# Mutating a minibinder against a bacterial DUF427 protein

The target was a bacterial DUF427 domain-containing protein, possibly represented here by a single domain. The binder was a 67-residue helical minibinder.

Target sequence: MPRPQSDSSVEEIEMPNHAPGFATRPDYRVDLLSENRRVKVVFGGETIADSSAALRVEETGHGPVHYLPEKDVRLDLMRPTGHHTRCPYKGEASYWTIEVPAGGGSLRRSENAVWAYPTPYDEVSGLAGYYAFYTTRVDSITLT

Starting binder: MSIIEKYIKDPKDYVNFAEVREAVKEMVAKGEKDLAKELIERIEKKHEGQESPEFENFMEQLKKIVA

Modelled complex:
């Protein structure tokens, strides 16, 4: 509920999960925009993700980063890792390694090439269920 | 003011990655790879302990330009 006002209904039972970064940097911006172009991610000859429903996330000082919905991501080619980081605006990031067949029974791997925010802060709640990819750790990310 | 001085001088300021990327490309084009590496190292040091995946993604792109 964007513009808070006195609420005559029963208070919701869930505690707010506000991003602490905005208290320090109130001018910092994180915008979740619909990406109308098709976003395709390729690694090791495999299409890892392919979506016409991506988010384009624009943050203060950053170029855009695309987040693809879980339904369009090959989770069967991804292994969760123990690596985690915390963004003061978005929440705790979880990570996955991409593993694809490389011929001859071997695997080609890209370590921690994928991140997501499974439980993002309220201000960016739309990131839940979306995955992003390190540009240098995949073969290509293309928009068409 | 040099781009290195800019990113040292205001501890509250954020990194503008488009601006840094163009400066790094220009330094490399002028044969100033060591200066570009110094800029990258200073940006990393300023953000030590604040590494989001988005930050690391852009830093890796910068490092690739100077490689």
């Amino acid at each position: 509920m964007p513009r808070p006002q006195s609420d005559s209904s029963v208070e919701e039972i869930e505690m707010p999960n506000h991003a602490p970064g905005f208290a320090t940097r109130p001018d910092y911006r994180v915008d979740l925009l619909s990406e109308n172009r098709r976003v395709k991610v390729v690694f090791g000859g495999e299409t890892i993700a392919d979506s016409s429903a991506a988010l384009r996330v624009e943050e203060t000082g950053h170029g855009p980063v695309h987040y693809l919905p879980e339904k369009d991501v090959r989770l069967d080619l991804m292994r969760p890792t123990g690596h985690h980081t915390r963004c003061p605006y978005k929440g705790e990031a979880s990570y996955w390694t991409i593993e694809v067949p490389a011929g001859g029974g071997s695997l080609r791997r890209s370590e921690n090439a994928v991140w997501a925010y499974p439980t993002p802060y309220d201000e960016v709640s739309g990131l839940a269920g979306y995955y992003a990819f390190y540009t240098t750790r995949v073969d290509s990310i293309t928009l068409t | 003011m040099s781009i290195i001085e800019k990113y040292i001088k205001d501890p509250k300021d954020y990194v503008n990655f488009a601006e840094v990327r163009e400066a790094v490309k220009e330094m490399v084009a002028k044969g100033e790879k060591d200066l570009a590496k110094e800029l990258i190292e200073r940006i990393e040091k300023k953000h030590e302990g604040q590494e989001s995946p988005e930050f690391e993604n852009f830093m890796e792109q910068l490092k690739k330009i100077v490689a």

The target's site combined strand residues, including Tyr67, Lys90, Tyr95 and Trp115, with several loops. The binder's fourth helix lay against the strands and the target's Tyr134–Arg137 loop, while binder Tyr14 and Phe17 met the target loops carrying Arg25 and Thr60–His62.

Every structure and binding outcome here was computed, with no experimental measurement behind it. Each mutant was made from and compared with the current lead, initially the starting binder.

## Mutant 1: S52A+N57I

With S52A+N57I, predicted affinity worsened sharply. Binder Ser52, in a loop, had only grazed target Cys87. Asn57, on the fourth helix, had rested against target Tyr134 and hydrogen-bonded to Thr135, including its backbone. Isoleucine cannot supply those bonds, which may explain the loss. However, the mutant had no reliable modelled pose, and neither mutation was tested alone.

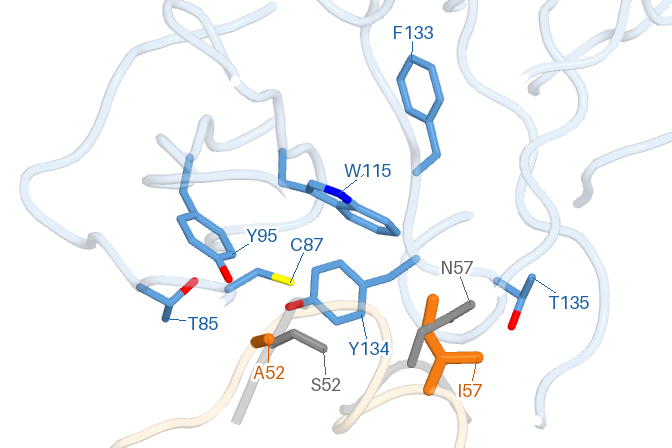
S52A+N57I, with old side chains in gray, new ones in orange and target residues, including Cys87, Tyr134 and Thr135, in blue. Dashes in these pictures mark polar contacts in a single prediction; the text follows the consensus of the predictions, so the two can differ.

## Mutant 2: F17H+P53W

For F17H+P53W, the computed binding verdict was strongly unfavorable. Binder Phe17, on the second helix, had touched target His62 and shared a backbone hydrogen bond with Gly61. Pro53, on the fourth helix, had nestled among target Ala93, Tyr95, Trp115 and Tyr134. Tryptophan may have been too large for that space, although the mutant could not be placed with confidence.

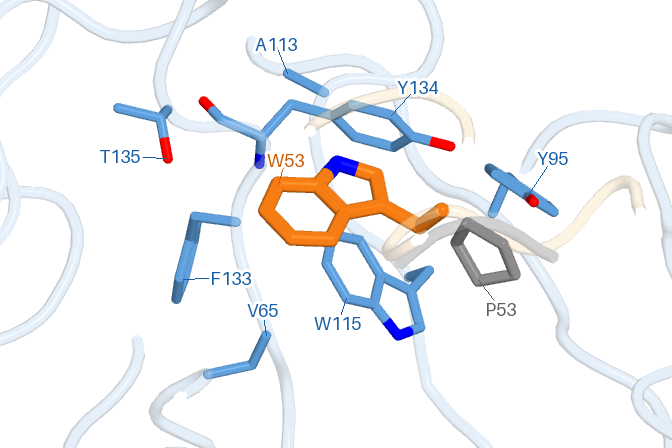
P53W laid onto the lead's pose, near target Tyr95, Trp115 and Tyr134.

## Mutant 3: F17E+K64L

The F17E+K64L mutant was predicted to bind about as strongly as the current lead. Binder Glu17 kept the backbone bond to target Gly61 and added hydrogen bonds to His62 and the Gly63 backbone. On the fourth helix, Leu64 settled against target Thr136, while binder Gln61 lost contact with Thr135. An aromatic ring thus seemed dispensable at position 17, at least in this pairing. Neither mutation was kept.

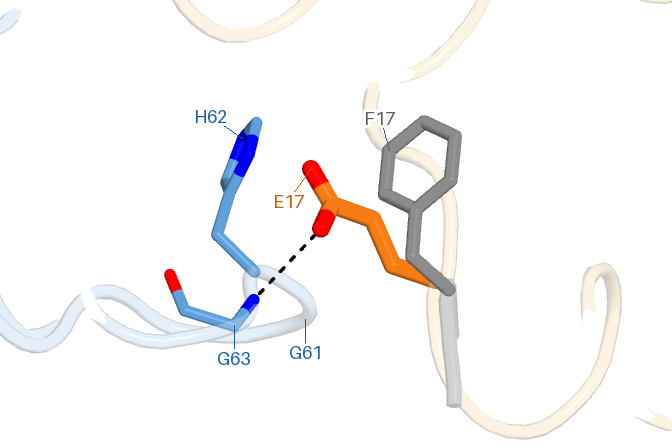
F17E beside target Gly61, His62 and Gly63.

## Mutant 4: N16F+E60A

After N16F+E60A, modelled affinity fell steeply, and no dependable pose emerged. Binder loop residue Asn16 had only brushed target Gly61. Glu60, on the fourth helix, had formed a hydrogen bond with target Thr136 and a salt bridge with Arg137. Alanine offers neither, a plausible cause, though the bulky Phe16 may also have contributed.

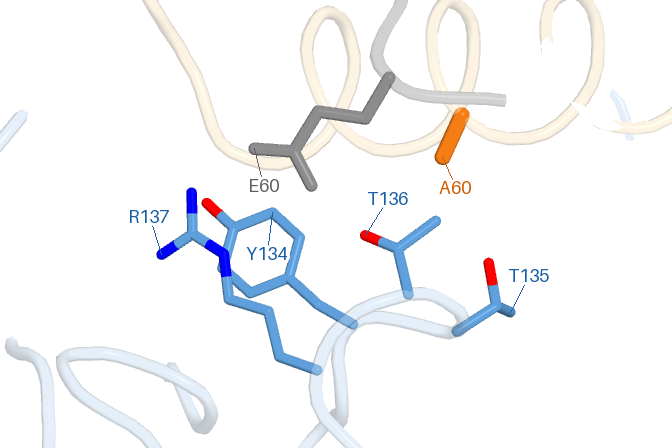
E60A beside target Tyr134, Thr135, Thr136 and Arg137.

## Mutant 5: P53I+F58Y

The predicted verdict on P53I+F58Y was strongly unfavorable. Binder Phe58, on the fourth helix, had lain against target His62, Gly63 and Val65, where an added hydroxyl might fit poorly. Branched isoleucine might likewise fit worse than proline's compact ring among the target's aromatics. Without a trustworthy pose, both ideas remained conjecture.

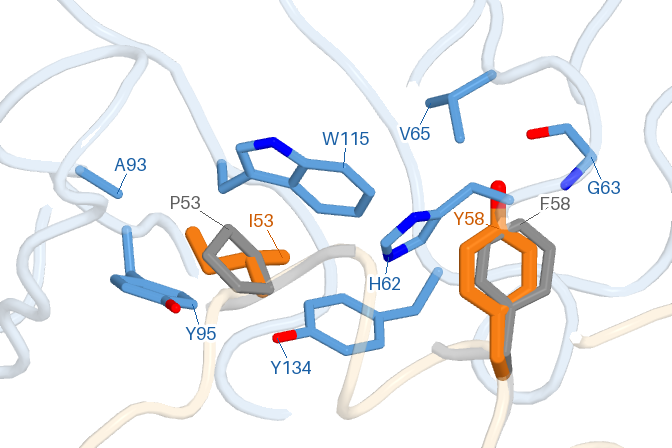
P53I+F58Y laid onto the lead's pose, near target His62, Val65, Tyr95 and Trp115.

## Mutant 6: E54M+E60I

With E54M+E60I, computed affinity dropped greatly, leaving the binder's placement uncertain. Binder Glu54, on the fourth helix, had hydrogen-bonded to target Tyr67 and Tyr117 and paired with Lys90, despite the like charge of nearby Glu59. Hydrophobic replacements could sustain neither this network nor Glu60's bridge to target Arg137. Those losses probably outweighed any relief from repulsion.

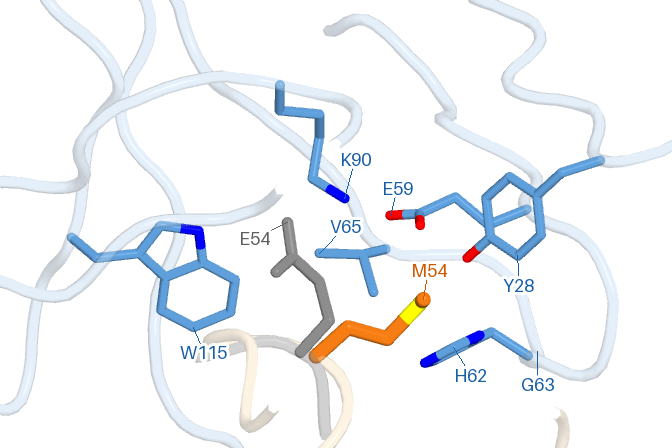
E54M laid onto the lead's pose, near target Glu59, Lys90 and Trp115.

## Mutant 7: Y14R+P53I

The Y14R+P53I mutant was expected to bind far less strongly than the current lead, and it found no convincing pose. Binder loop residue Tyr14 had leaned on target Arg25 and Thr60, so arginine could have brought positive charges together. The loss of Pro53, shared with mutant 5, was another possible cause.

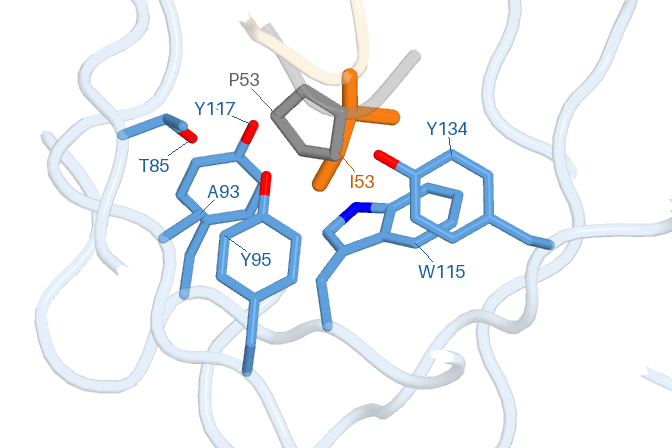
P53I among target Ala93, Tyr95, Trp115 and Tyr134.

## Mutant 8: D13K+Q61E

For D13K+Q61E, the modelled binding verdict was favorable. On the fourth helix, binder Glu61 hydrogen-bonded to target Thr135, which glutamine had simply touched. A carboxylate is a good acceptor for a threonine hydroxyl. In the loop, Asp13 had skimmed target Arg25, whereas Lys13 made no lasting contact. Binder Tyr14 also gained packing against target Asp27, as did Phe17 against Gly61. Either mutation could have helped, and both passed into the new lead.

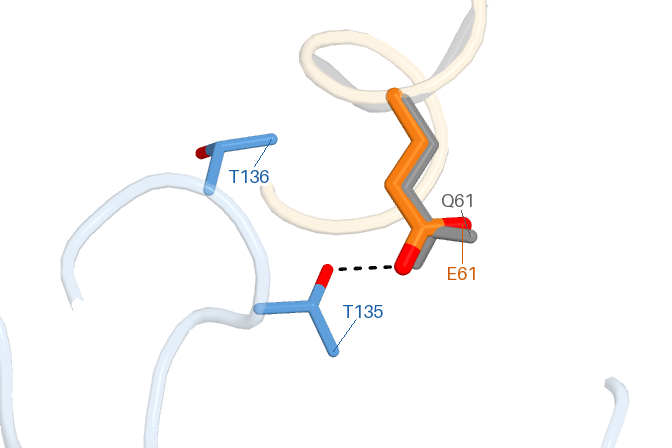
Q61E beside target Thr135 and Thr136.

## Mutant 9: F17I+P53I

The F17I+P53I mutant was predicted to bind much more weakly than the current lead, with no reliable pose. In that lead, binder Phe17 lay against target Gly61 and His62, and Pro53's aromatic neighbors also included target Tyr117. P53I had now fared badly with three different partners, suggesting that proline mattered, though no mutant had isolated it.

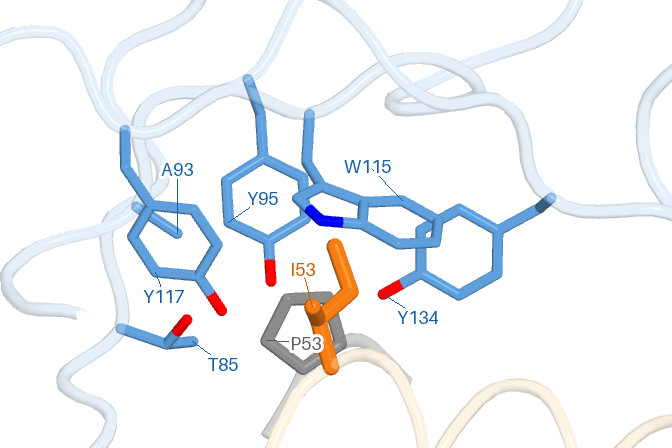
P53I laid onto the lead's pose, among target Tyr95, Trp115, Tyr117 and Tyr134.

## Mutant 10: Y14V+E60D

With Y14V+E60D, predicted affinity worsened. In the current lead, binder Tyr14 spread across target Arg25, Asp27, Tyr28 and Thr60, hydrogen-bonding to Arg25 and Asp27. The smaller valine scarcely reached this patch. Binder Asp60 kept the salt bridge to target Arg137 but lost the Thr136 hydrogen bond and Tyr134 contact. Shorter reach at either position may have outweighed a new bond from binder Glu56 to target Tyr134.

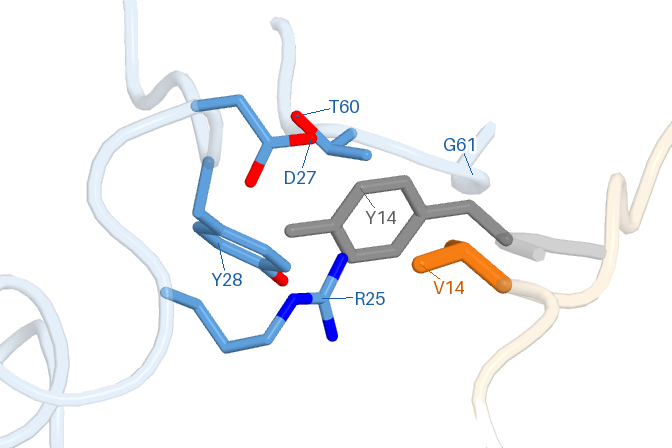
Y14V near target Arg25, Asp27, Tyr28 and Thr60.

## Mutant 11: Y14W+V15L

The computed verdict on Y14W+V15L was unfavorable. Binder Trp14 still met target Arg25, Tyr28 and Thr60 and bonded to Asp27, but lost the Arg25 hydrogen bond. Leu15, like valine, only grazed target Gly61. Elsewhere, binder Pro53 lost contact with target Tyr117, and Glu60 with Tyr134, so the larger loop residues may have shifted the binder's seating.

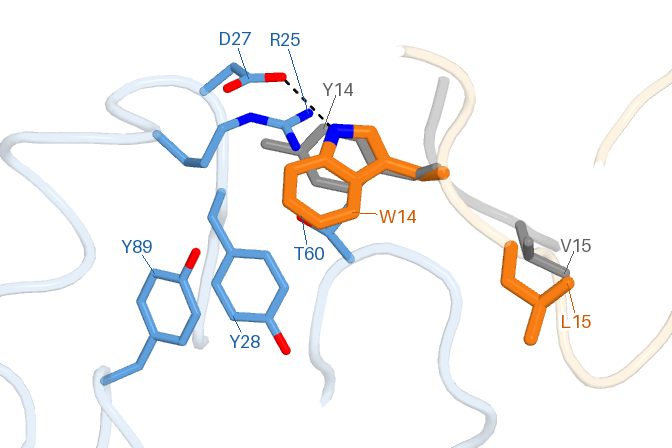
Y14W+V15L near target Arg25, Asp27, Tyr28 and Thr60.

## Mutant 12: A18G+E61D

The A18G+E61D mutant was expected to bind less strongly than the current lead. Binder Asp61, one carbon shorter than glutamate, lost the hydrogen bond to target Thr135. Gly18 gave up a faint contact with target Gly61 and may have loosened the second helix, since glycine favors flexibility. Binder Tyr14 also lost contacts with target Arg25 and Asp27.

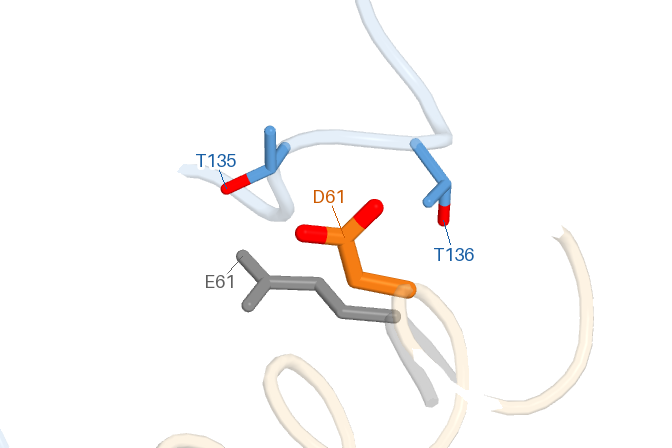
E61D beside target Thr135 and Thr136.

## Mutant 13: F17L+N57R

After F17L+N57R, modelled affinity worsened greatly, and the binder could not be positioned reliably. Binder Asn57's short amide had bonded to target Thr135, a geometry that long, charged arginine probably could not reproduce. This echoed mutant 1, although replacing Phe17 beside target His62 could also have been costly.

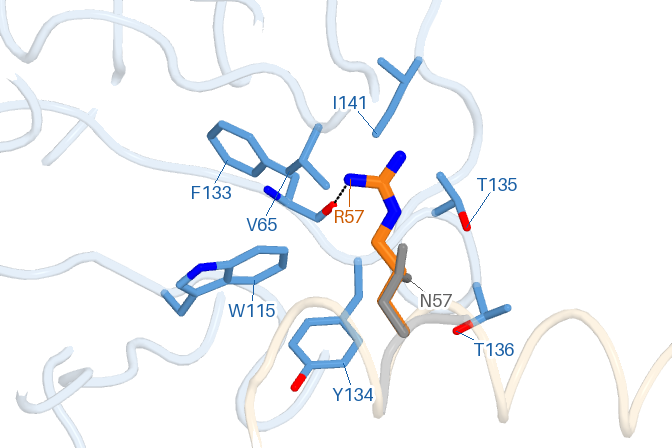
N57R near target Trp115, Tyr134, Thr135 and Thr136.

## Mutant 14: Y14F+E56Q

For Y14F+E56Q, the predicted binding verdict was favorable. Binder Phe14 still covered target Arg25, Asp27, Tyr28 and Thr60 without tyrosine's hydrogen bonds, suggesting that ring fit mattered more than the hydroxyl. On the fourth helix, neutral Gln56 rested against target Tyr134, which Glu56 had hardly reached in the current lead. Their separate contributions were unknown, and both entered the new lead.

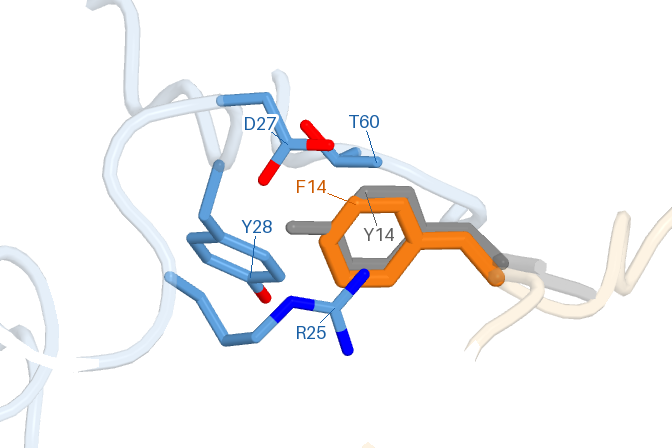
Y14F beside target Arg25, Asp27, Tyr28 and Thr60.

## Mutant 15: F17L+H47S

The F17L+H47S mutant was predicted to bind far less strongly than the current lead. Yet binder Leu17 retained the backbone bond to target Gly61 and the packing against Gly61 and His62. Position 47, on the third helix, had no persistent target contact before or after. The contacts did not explain this loss.

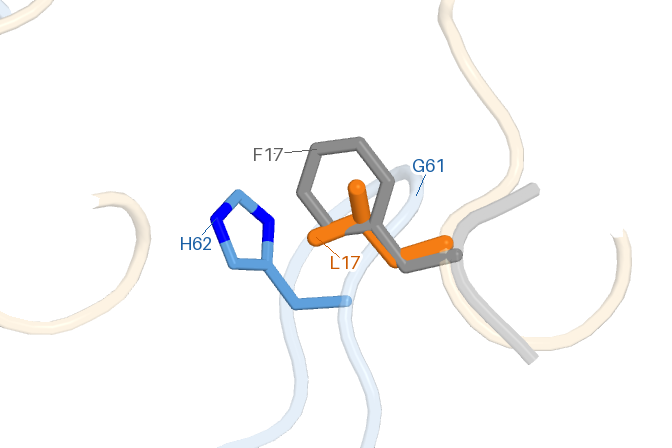
F17L beside target Gly61 and His62.

## Mutant 16: F17L+G49D

With F17L+G49D, computed affinity worsened. Binder Leu17 again preserved the contacts with target Gly61 and His62, while loop position 49 made no steady contact as either residue. The contacts again offered no explanation, although F17L's recurrence in poorer mutants cast suspicion on leucine.

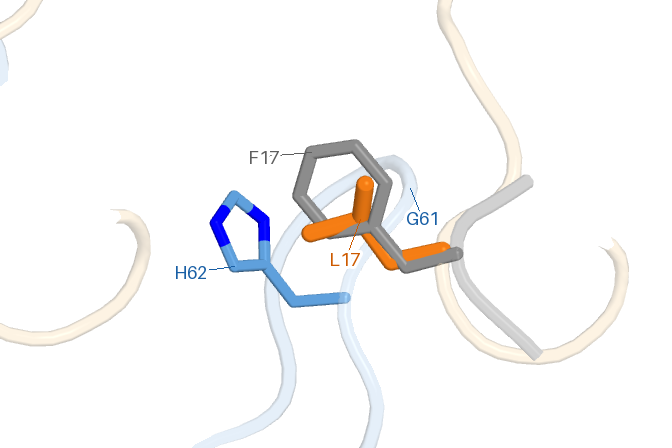
F17L with target Gly61 and His62 alongside.

## The final design

The best design was mutant 14, carrying D13K+Y14F+E56Q+Q61E. It was predicted to bind far better than the starting binder, with a confidently modelled interface.

Final binder: MSIIEKYIKDPKKFVNFAEVREAVKEMVAKGEKDLAKELIERIEKKHEGQESPEFQNFMEELKKIVA

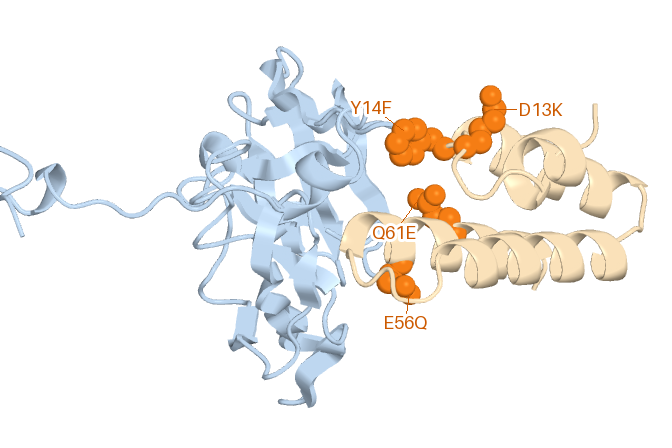
The final complex, with the target pale blue, the binder pale orange and side chains that differ from the start as orange spheres.

## What this target wanted from a binder

Because mutations came in pairs, preferences at single positions remained inferences. The predictions favored a fourth helix with compact Pro53 among the target's aromatic rings, Glu54 engaging target Tyr67, Tyr117 and Lys90, and Asn57 bonding to Thr135. They also favored neutral Gln56 against target Tyr134 and full-length glutamates at binder positions 60 and 61, reaching the target's Thr135–Arg137 stretch.

At binder position 14, they favored a single aromatic ring over valine, arginine or tryptophan. Position 17 supplied a backbone bond to target Gly61, with phenylalanine retained and glutamate apparently tolerated, whereas every mutant with leucine there fared worse. Overall, the predictions argued against replacing Pro53 or Asn57, removing the carboxylates at 54 and 60, or shortening the side chains at 60 and 61.